Sequence edits in a minibinder against a carrier domain-containing protein

The target was a carrier domain-containing protein with the sequence: MTRAGTPGRQRKERLAMEQQAVPSSAPVSLVQEISALWGECLGGREVGAEDDFFALGGNSLTGIKIIERVSQDYGVQLSVRDFYLAGTPTRVAELIEQGRAGT

The starting binder was: NNKKLSKKEKKEEERKERLEFYQFFLMDELNKVRKKFKKGRKKGLPTESEIEKAFSKAFNKVRKKMNKEDQKVFLKGFRKMFEEFQELVLQ

Predicted structure:
Amino acid sequence: MTRAGTPGRQRKERLAMEQQAVPSSAPVSLVQEISALWGECLGGREVGAEDDFFALGGNSLTGIKIIERVSQDYGVQLSVRDFYLAGTPTRVAELIEQGRAGT
Amino acid sequence: NNKKLSKKEKKEEERKERLEFYQFFLMDELNKVRKKFKKGRKKGLPTESEIEKAFSKAFNKVRKKMNKEDQKVFLKGFRKMFEEFQELVLQ
């Protein structure tokens, strides 16, 4: 396992690939809702379903805002690690669906 | 995509990737603090001083892992990030 010297994006992408074994189950409407939430938190930017949070200029406070809004709106508490590894509205929507199925 | 990055461009890309990871680390530390304050709301809202102490502790834990140039950039954001964090805690 070669984690030493791996840039943060490459590490994030490798870890995200490890999570791809989890089936995608998010409805398109939820993905669109999460994309809109991202855009709202990023100052009104347009956000695509596959746009990476940090590539869009997201920071720690914006990430926490999204996690809290997801908790409020969907009743799902995302960990910071899961949010970071998800990276995109599509992946976050999938996490929300998985969390709602367990509630 | 550029296969042939200059030494300067490669160094800048590495810096950006380091800063991204520091943002994740800070997010994790601050979310722990935020949850602690939210849980404590049964006892009343925290004061600005209490929030600033906890924020400063988390902020400096991340800062101390950075090289001098990264710290300089990170420190410039202290006040704005604290104000945003305070809003999150008090909402």
């Amino acid at each position: 396992m070669t984690r030493a010297g791996t840039p943060g994006r490459q590490r994030k992408e490798r870890l995200a690939m490890e999570q791809q074994a989890v089936p995608s189950s998010a409805p398109v409407s939820l993905v669109q809702e999460i994309s809109a939430l991202w855009g709202e938190c990023l100052g009104g930017r347009e956000v695509g379903a596959e746009d990476d949070f940090f590539a869009l200029g997201g920071n720690s406070l914006t990430g926490i805002k999204i996690i809290e809004r997801v908790s409020q709106d969907y009743g799902v508490q995302l960990s910071v690690r899961d949010f970071y590894l998800a990276g995109t509205p599509t992946r976050v929507a999938e996490l929300i669906e998985q969390g709602r199925a367990g509630t | 995509n550029n296969k042939k990055l200059s030494k300067k461009e490669k160094k800048e890309e590495e810096r950006k990737e380091r800063l991204e990871f520091y943002q994740f680390f800070l997010m994790d530390e601050l979310n722990k603090v935020r949850k602690k304050f939210k849980k404590g709301r049964k006892k009343g809202l925290p004061t600005e001083s209490e929030i600033e102490k906890a924020f400063s502790k988390a902020f400096n834990k991340v800062r101390k892992k950075m090289n001098k140039e990264d710290q300089k950039v990170f420190l410039k954001g202290f006040r704005k990030m604290f104000e945003e964090f305070q809003e999150l805690v008090l909402q």

All structures and binding changes described here were computed, not measured.

Trial 1 changed binder glutamate 20 to asparagine, phenylalanine 24 to tyrosine and leucine 88 to tyrosine. Glu20 had touched target Phe54 near Asp52, Phe24 target Val80, Arg81 and Tyr84, and Leu88 target Ile64. Predicted binding got better, and this variant became the parent, the design carried forward. Asn20 and Tyr24 kept the earlier packing, while Tyr88 spanned target Leu61, Ile64 and Lys65 and hydrogen-bonded to Glu68. This wider reach may have helped, as may relief of charge repulsion with target Asp52.

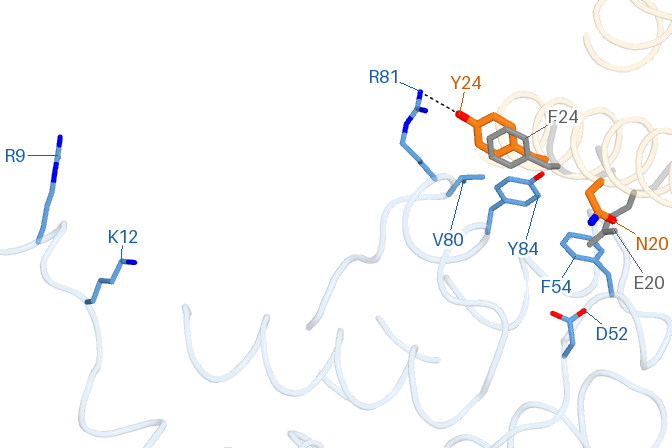
Binder phenylalanine 24 to tyrosine and glutamate 20 to asparagine, with old side chains gray, new ones orange and target residues, including Asp52, Phe54 and Tyr84, blue. These views use one predicted model apiece and draw its polar contacts as dashes; only those that persist from model to model count as bonds in the text.

Trial 2 changed binder glutamate 17 to isoleucine, phenylalanine 21 to tyrosine and methionine 81 to leucine. Phe21 had grazed target Tyr84, and the others had lacked steady contacts. Modelled binding was reduced, so the parent stayed. The new residues made marginal contact at most, and binder Asn20, Gln23 and Asp28 lost packing on target Phe54, Asn59 and Val80, respectively, suggesting a less snug first helix.

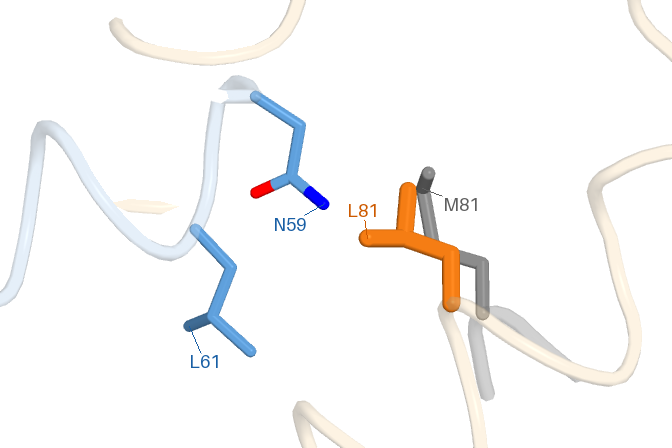
Binder methionine 81 to leucine near target Asn59 and Leu61, with the parent overlaid on the new pose.

Trial 3 changed binder glutamine 23 to aspartate, tyrosine 24 to leucine and methionine 27 to phenylalanine. Gln23 had hydrogen-bonded to target Ser60, Tyr24 had covered target Val80, Arg81 and Tyr84, and Met27 had nestled among target Ser60, Gly63, Ile64, Val80 and Phe83. The model suggested severely hindered recognition and gave no reliable pose. Shorter aspartate may have missed the hydrogen bonds, or a rigid ring may not have fitted where flexible methionine did.

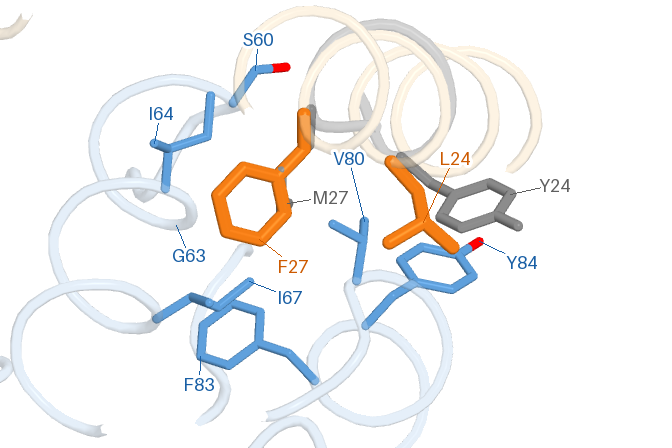
Binder methionine 27 to phenylalanine and tyrosine 24 to leucine, overlaid on the parent's pose near target Ile64, Val80 and Phe83.

Trial 4 changed binder phenylalanine 21 to tyrosine, asparagine 31 to leucine and methionine 81 to leucine. Asn31, in the first helix, had rested on target Ile64 and Val80. With these edits, predicted binding improved, giving a new parent. Leu31 kept both contacts and added target Glu68. Matching a nonpolar side chain to a nonpolar patch was the likeliest benefit, since the other two edits had also appeared in trial 2, though no variant isolated it.

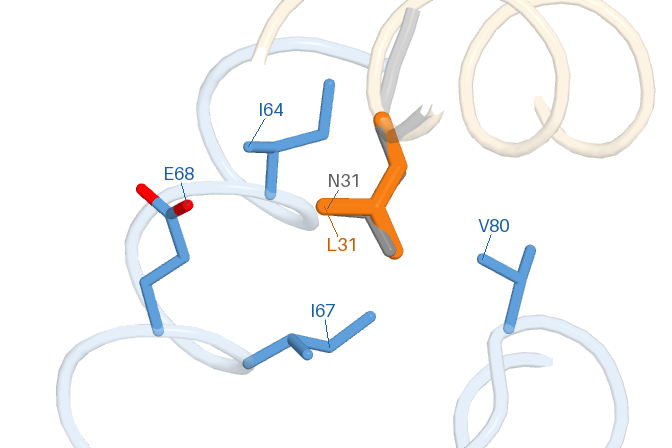
Binder asparagine 31 to leucine among target Ile64, Ile67, Glu68 and Val80.

Trial 5 changed binder asparagine 20 to serine, tyrosine 21 to glutamate and leucine 31 to lysine. The old residues had met target Phe54, Tyr84 (lightly) and the Ile64 patch, respectively. Against the parent, the variant lost on predicted binding. Ser20 traded target Phe54 for a hydrogen bond to target Tyr84, while Lys31 lay on target Ile64 and Val80, probably a poor setting for a charged residue.

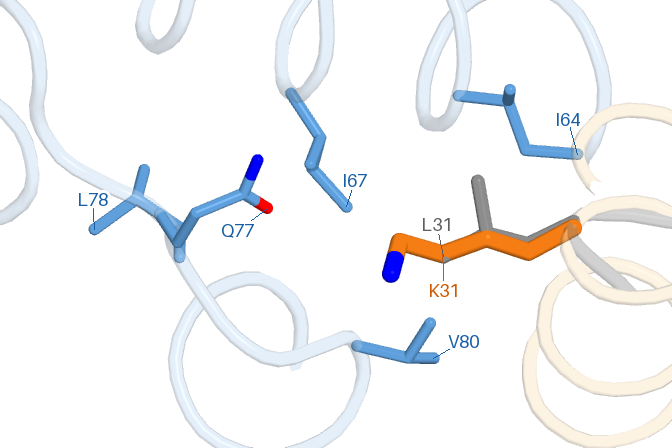
Binder leucine 31 to lysine near target Ile64 and Val80, with the parent overlaid on the new pose.

Trial 6 changed binder tyrosine 21 to methionine, leucine 30 to alanine and glutamate 84 to lysine. Tyr21 had only brushed target Tyr84, Leu30 target Ser60 and Ile64, and Glu84 target Leu61. Computed binding got much worse, and the binder could not be placed reliably. Such light contacts did not explain the loss.

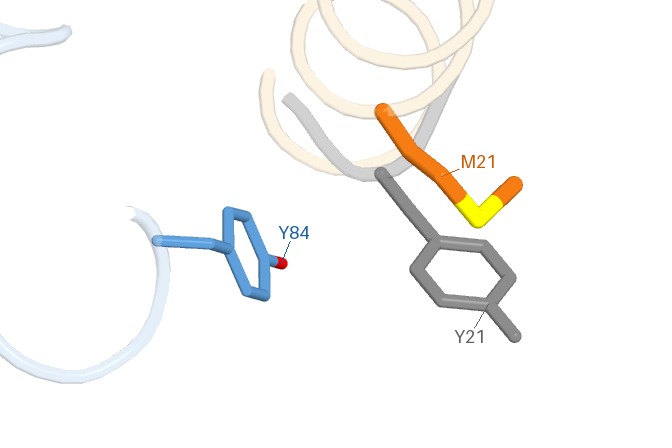
Binder tyrosine 21 to methionine, overlaid on the parent's pose beside target Tyr84.

Trial 7 changed binder asparagine 20 to arginine, leucine 26 to arginine and leucine 81 to methionine. Asn20 had touched target Phe54 and Leu26 target Ser60, while Leu81 had been peripheral. Binding after these edits was predicted to fall. Arg20 formed a salt bridge with target Asp52 and Arg26 a hydrogen bond with target Ser60, but binder Tyr88 lost its packing on target Leu61. The new polar pairs may not have repaid the cost of shedding water.

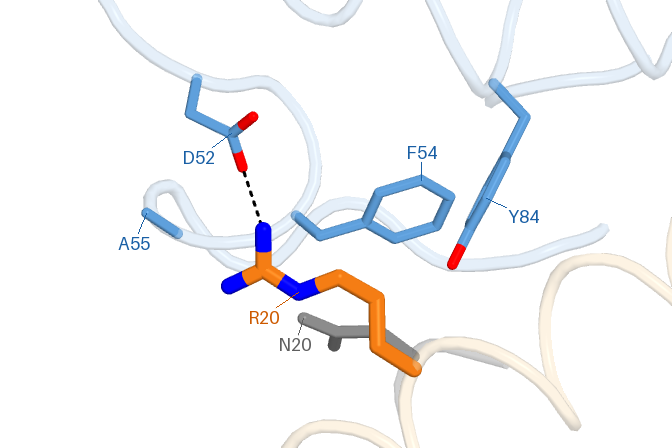
Binder asparagine 20 to arginine near target Asp52, Phe54 and Tyr84.

Trial 8 changed binder glutamine 23 to leucine, leucine 26 to alanine and lysine 38 to alanine. Gln23 and Leu26 had both engaged target Ser60, and Lys38 had grazed target Glu68. The model indicated greatly hindered recognition, with no dependable pose. Leucine's side chain cannot hydrogen-bond and alanine offers little packing, so the hold on target Ser60 plausibly suffered.

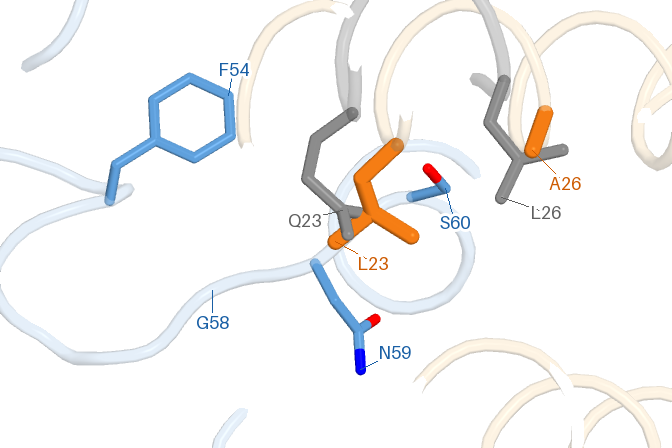
Binder glutamine 23 to leucine and leucine 26 to alanine, overlaid on the parent's pose near target Phe54, Asn59 and Ser60.

Trial 9 changed binder asparagine 20 to glutamate, glutamine 23 to methionine and tyrosine 88 to leucine. Asn20 had contacted target Phe54, Gln23 target Phe54, Asn59 and Ser60, and Tyr88 target Leu61, Lys65 and Glu68. With these edits, predicted binding weakened. Met23 preserved the packing but bonded to target Ser60 only through its own backbone, and Leu88 reached just target Ile64. The lost side-chain hydrogen bonds probably contributed.

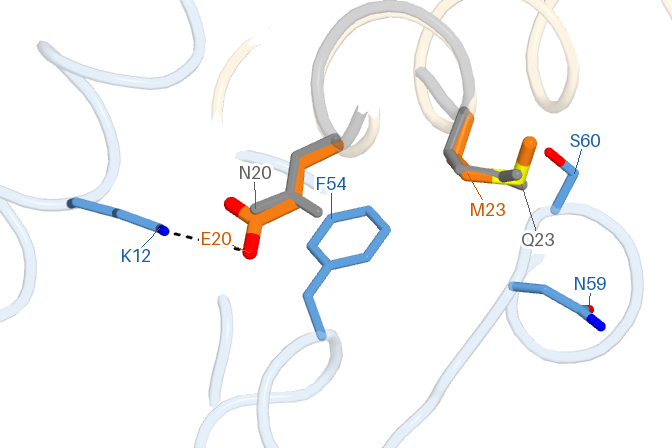
Binder glutamine 23 to methionine and asparagine 20 to glutamate near target Phe54 and Ser60, with the parent overlaid on the new pose.

Trial 10 changed binder asparagine 20 to serine, leucine 30 to glycine and lysine 35 to alanine. Asn20 had rested on target Phe54, while Leu30 had skimmed target Ser60 and Ile64, and Lys35 target Gln77. Against the parent, the variant lost heavily on predicted binding and had no trustworthy pose. Glycine may have destabilized the first helix.

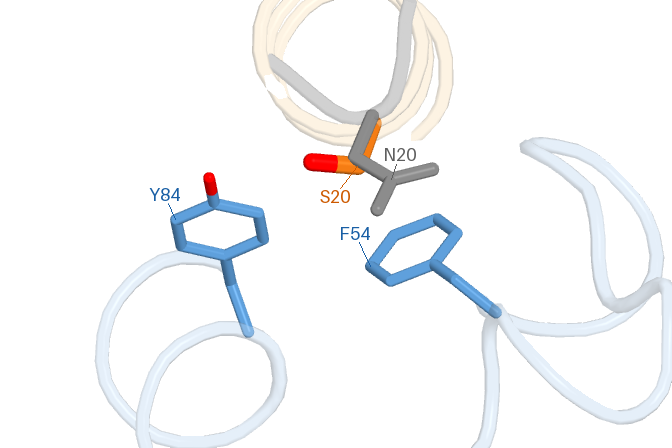
Binder asparagine 20 to serine, overlaid on the parent's pose near target Phe54 and Tyr84.

Trial 11 changed binder leucine 26 to arginine, phenylalanine 85 to tyrosine and tyrosine 88 to serine. Leu26 had touched target Ser60, Phe85 had grazed target Leu61, and Tyr88 had covered target Leu61, Lys65 and Glu68. Modelled binding got far worse, leaving the placement uncertain. Serine was probably too small to replace tyrosine as the third helix's main contact, although the other edits could have contributed.

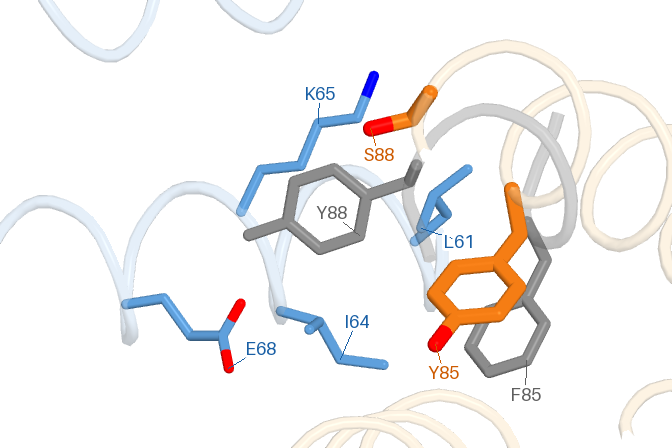
Binder tyrosine 88 to serine and phenylalanine 85 to tyrosine, overlaid on the parent's pose near target Leu61, Lys65 and Glu68.

Trial 12 changed binder glutamine 23 to aspartate, tyrosine 24 to phenylalanine and tyrosine 88 to leucine. Gln23 and Tyr88 had hydrogen-bonded to target Ser60 and Glu68, respectively, and Tyr24 had covered target Val80, Arg81 and Tyr84. Predicted binding was sharply reduced. Phe24 kept those contacts, but Asp23 retained only its backbone bond to target Ser60, and Leu88 touched only target Lys65, pointing to binder positions 23 and 88 as the likelier causes.

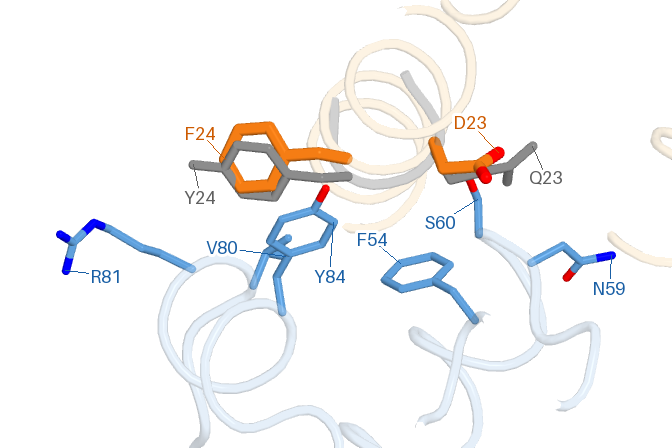
Binder glutamine 23 to aspartate and tyrosine 24 to phenylalanine near target Phe54, Ser60, Val80 and Tyr84.

Trial 13 changed binder aspartate 28 to glutamate, arginine 34 to valine and alanine 54 to aspartate. Asp28 had touched target Val80, Arg34 had formed a salt bridge with target Glu68, and Ala54, in the second helix, had made no steady contact. The model suggested enhanced recognition, and the variant became the parent. Glu28 stayed on target Val80, Val34 only brushed target Ile64 and Glu68, and binder Met27 regained target Ile64. The salt bridge appeared dispensable, but the contacts did not clearly explain the gain.

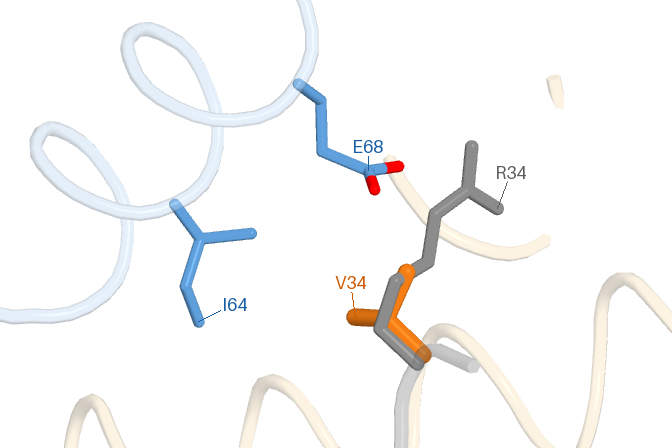
Binder arginine 34 to valine beside target Ile64 and Glu68.

Trial 14 changed binder asparagine 20 to tryptophan, glutamate 28 to methionine and glutamate 84 to leucine. The old residues had met target Phe54, Val80 and, faintly, Leu61, respectively. With these edits, computed binding weakened greatly. The more hydrophobic replacements touched the same partners, so the contacts left the loss unexplained.

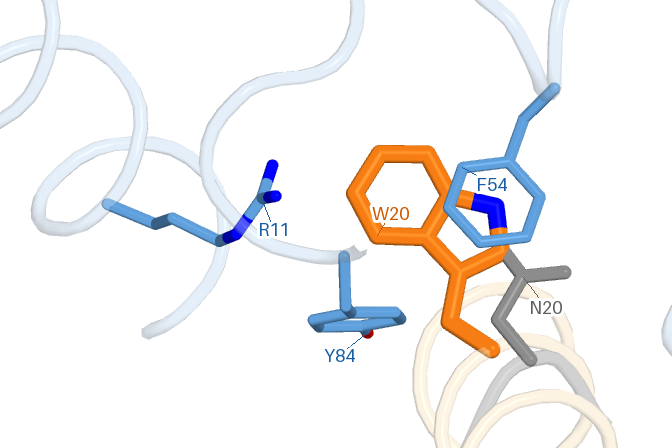
Binder asparagine 20 to tryptophan near target Arg11, Phe54 and Tyr84, with the parent overlaid on the new pose.

Trial 15 changed binder glutamine 23 to alanine, glutamate 28 to aspartate and leucine 30 to proline. Gln23 had engaged target Phe54, Asn59 and Ser60, Glu28 had touched target Val80, and Leu30 had made only glancing contact. The variant lost to the parent by a wide margin in predicted binding, and no reliable pose emerged. Alanine lacks glutamine's reach and amide, and proline probably disrupted the first helix.

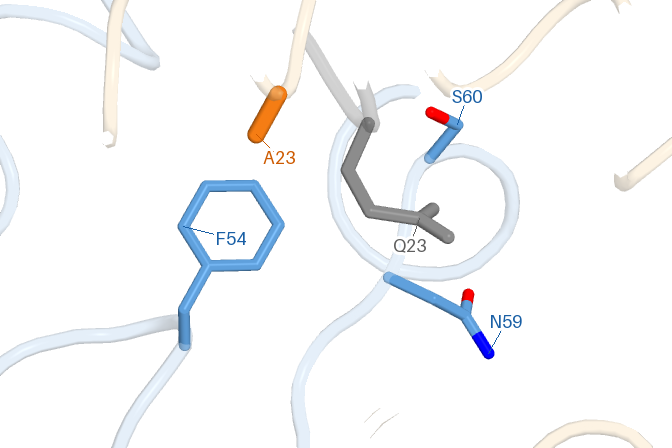
Binder glutamine 23 to alanine near target Phe54, Asn59 and Ser60.

Trial 16 changed binder asparagine 20 to serine, tyrosine 24 to leucine and glutamate 84 to tyrosine. Asn20 had contacted target Phe54, Tyr24 target Val80, Arg81 and Tyr84, and Glu84, marginally, target Leu61. Predicted binding got much worse. Ser20 lost target Phe54, Leu24 lost target Arg81, and binder Gln23 lost its bond to the backbone of target Ser60. The smaller side chains may have let the first helix shift.

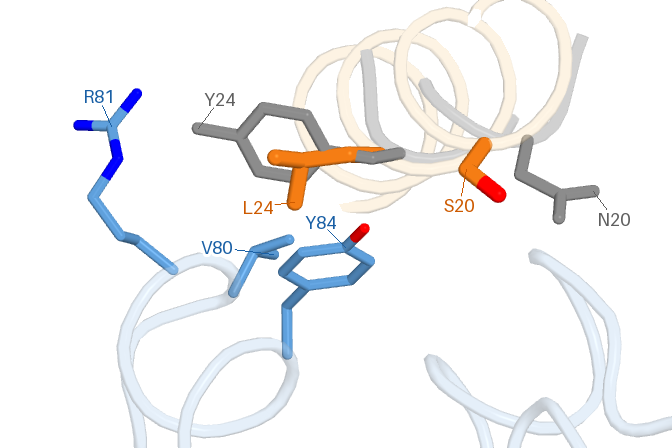
Binder tyrosine 24 to leucine and asparagine 20 to serine near target Val80, Arg81 and Tyr84, with the parent overlaid on the new pose.

The best design combined the edits of trials 1, 4 and 13 and was predicted to bind far better than the start: NNKKLSKKEKKEEERKERLNYYQYFLMEELLKVVKKFKKGRKKGLPTESEIEKDFSKAFNKVRKKMNKEDQKVFLKGFRKLFEEFQEYVLQ

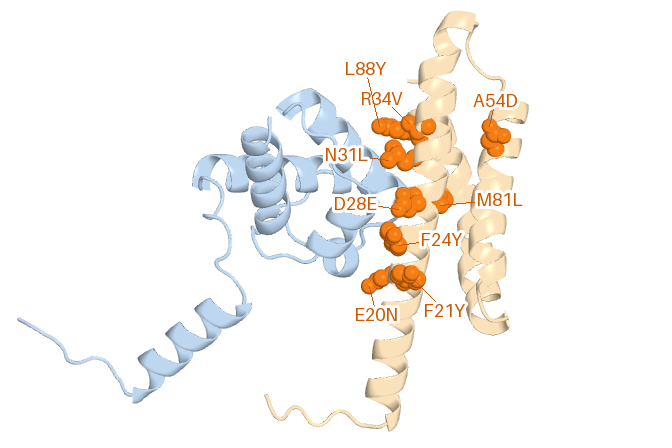
The final complex, with the target pale blue, the binder pale orange and side chains that differ from the start as orange spheres.

Overall, the predictions favored an interface carried by the binder's first helix. It placed neutral Asn20 on target Phe54, the Gln23 amide at the backbone of target Ser60, and Leu26 against that same serine. Aromatic Tyr24 covered target Val80, Arg81 and Tyr84, flexible Met27 sat among target Gly63, Ile64, Val80 and Phe83, and nonpolar Leu31 lay on target Ile64. Binder Glu28, Lys35 and Lys38 met target Val80, Gln77 and Glu68, respectively, while the third helix laid the large Tyr88 ring on target Leu61 and Lys65.

The predictions disfavored variants that replaced binder Gln23, shrank Tyr24 or Tyr88, put a positive charge at 26 or 31, or exchanged Leu30 for alanine, glycine or proline. Neither an extra salt bridge nor added hydrophobic bulk guaranteed a gain. Because edits were always made together, these preferences for individual positions remained inferences.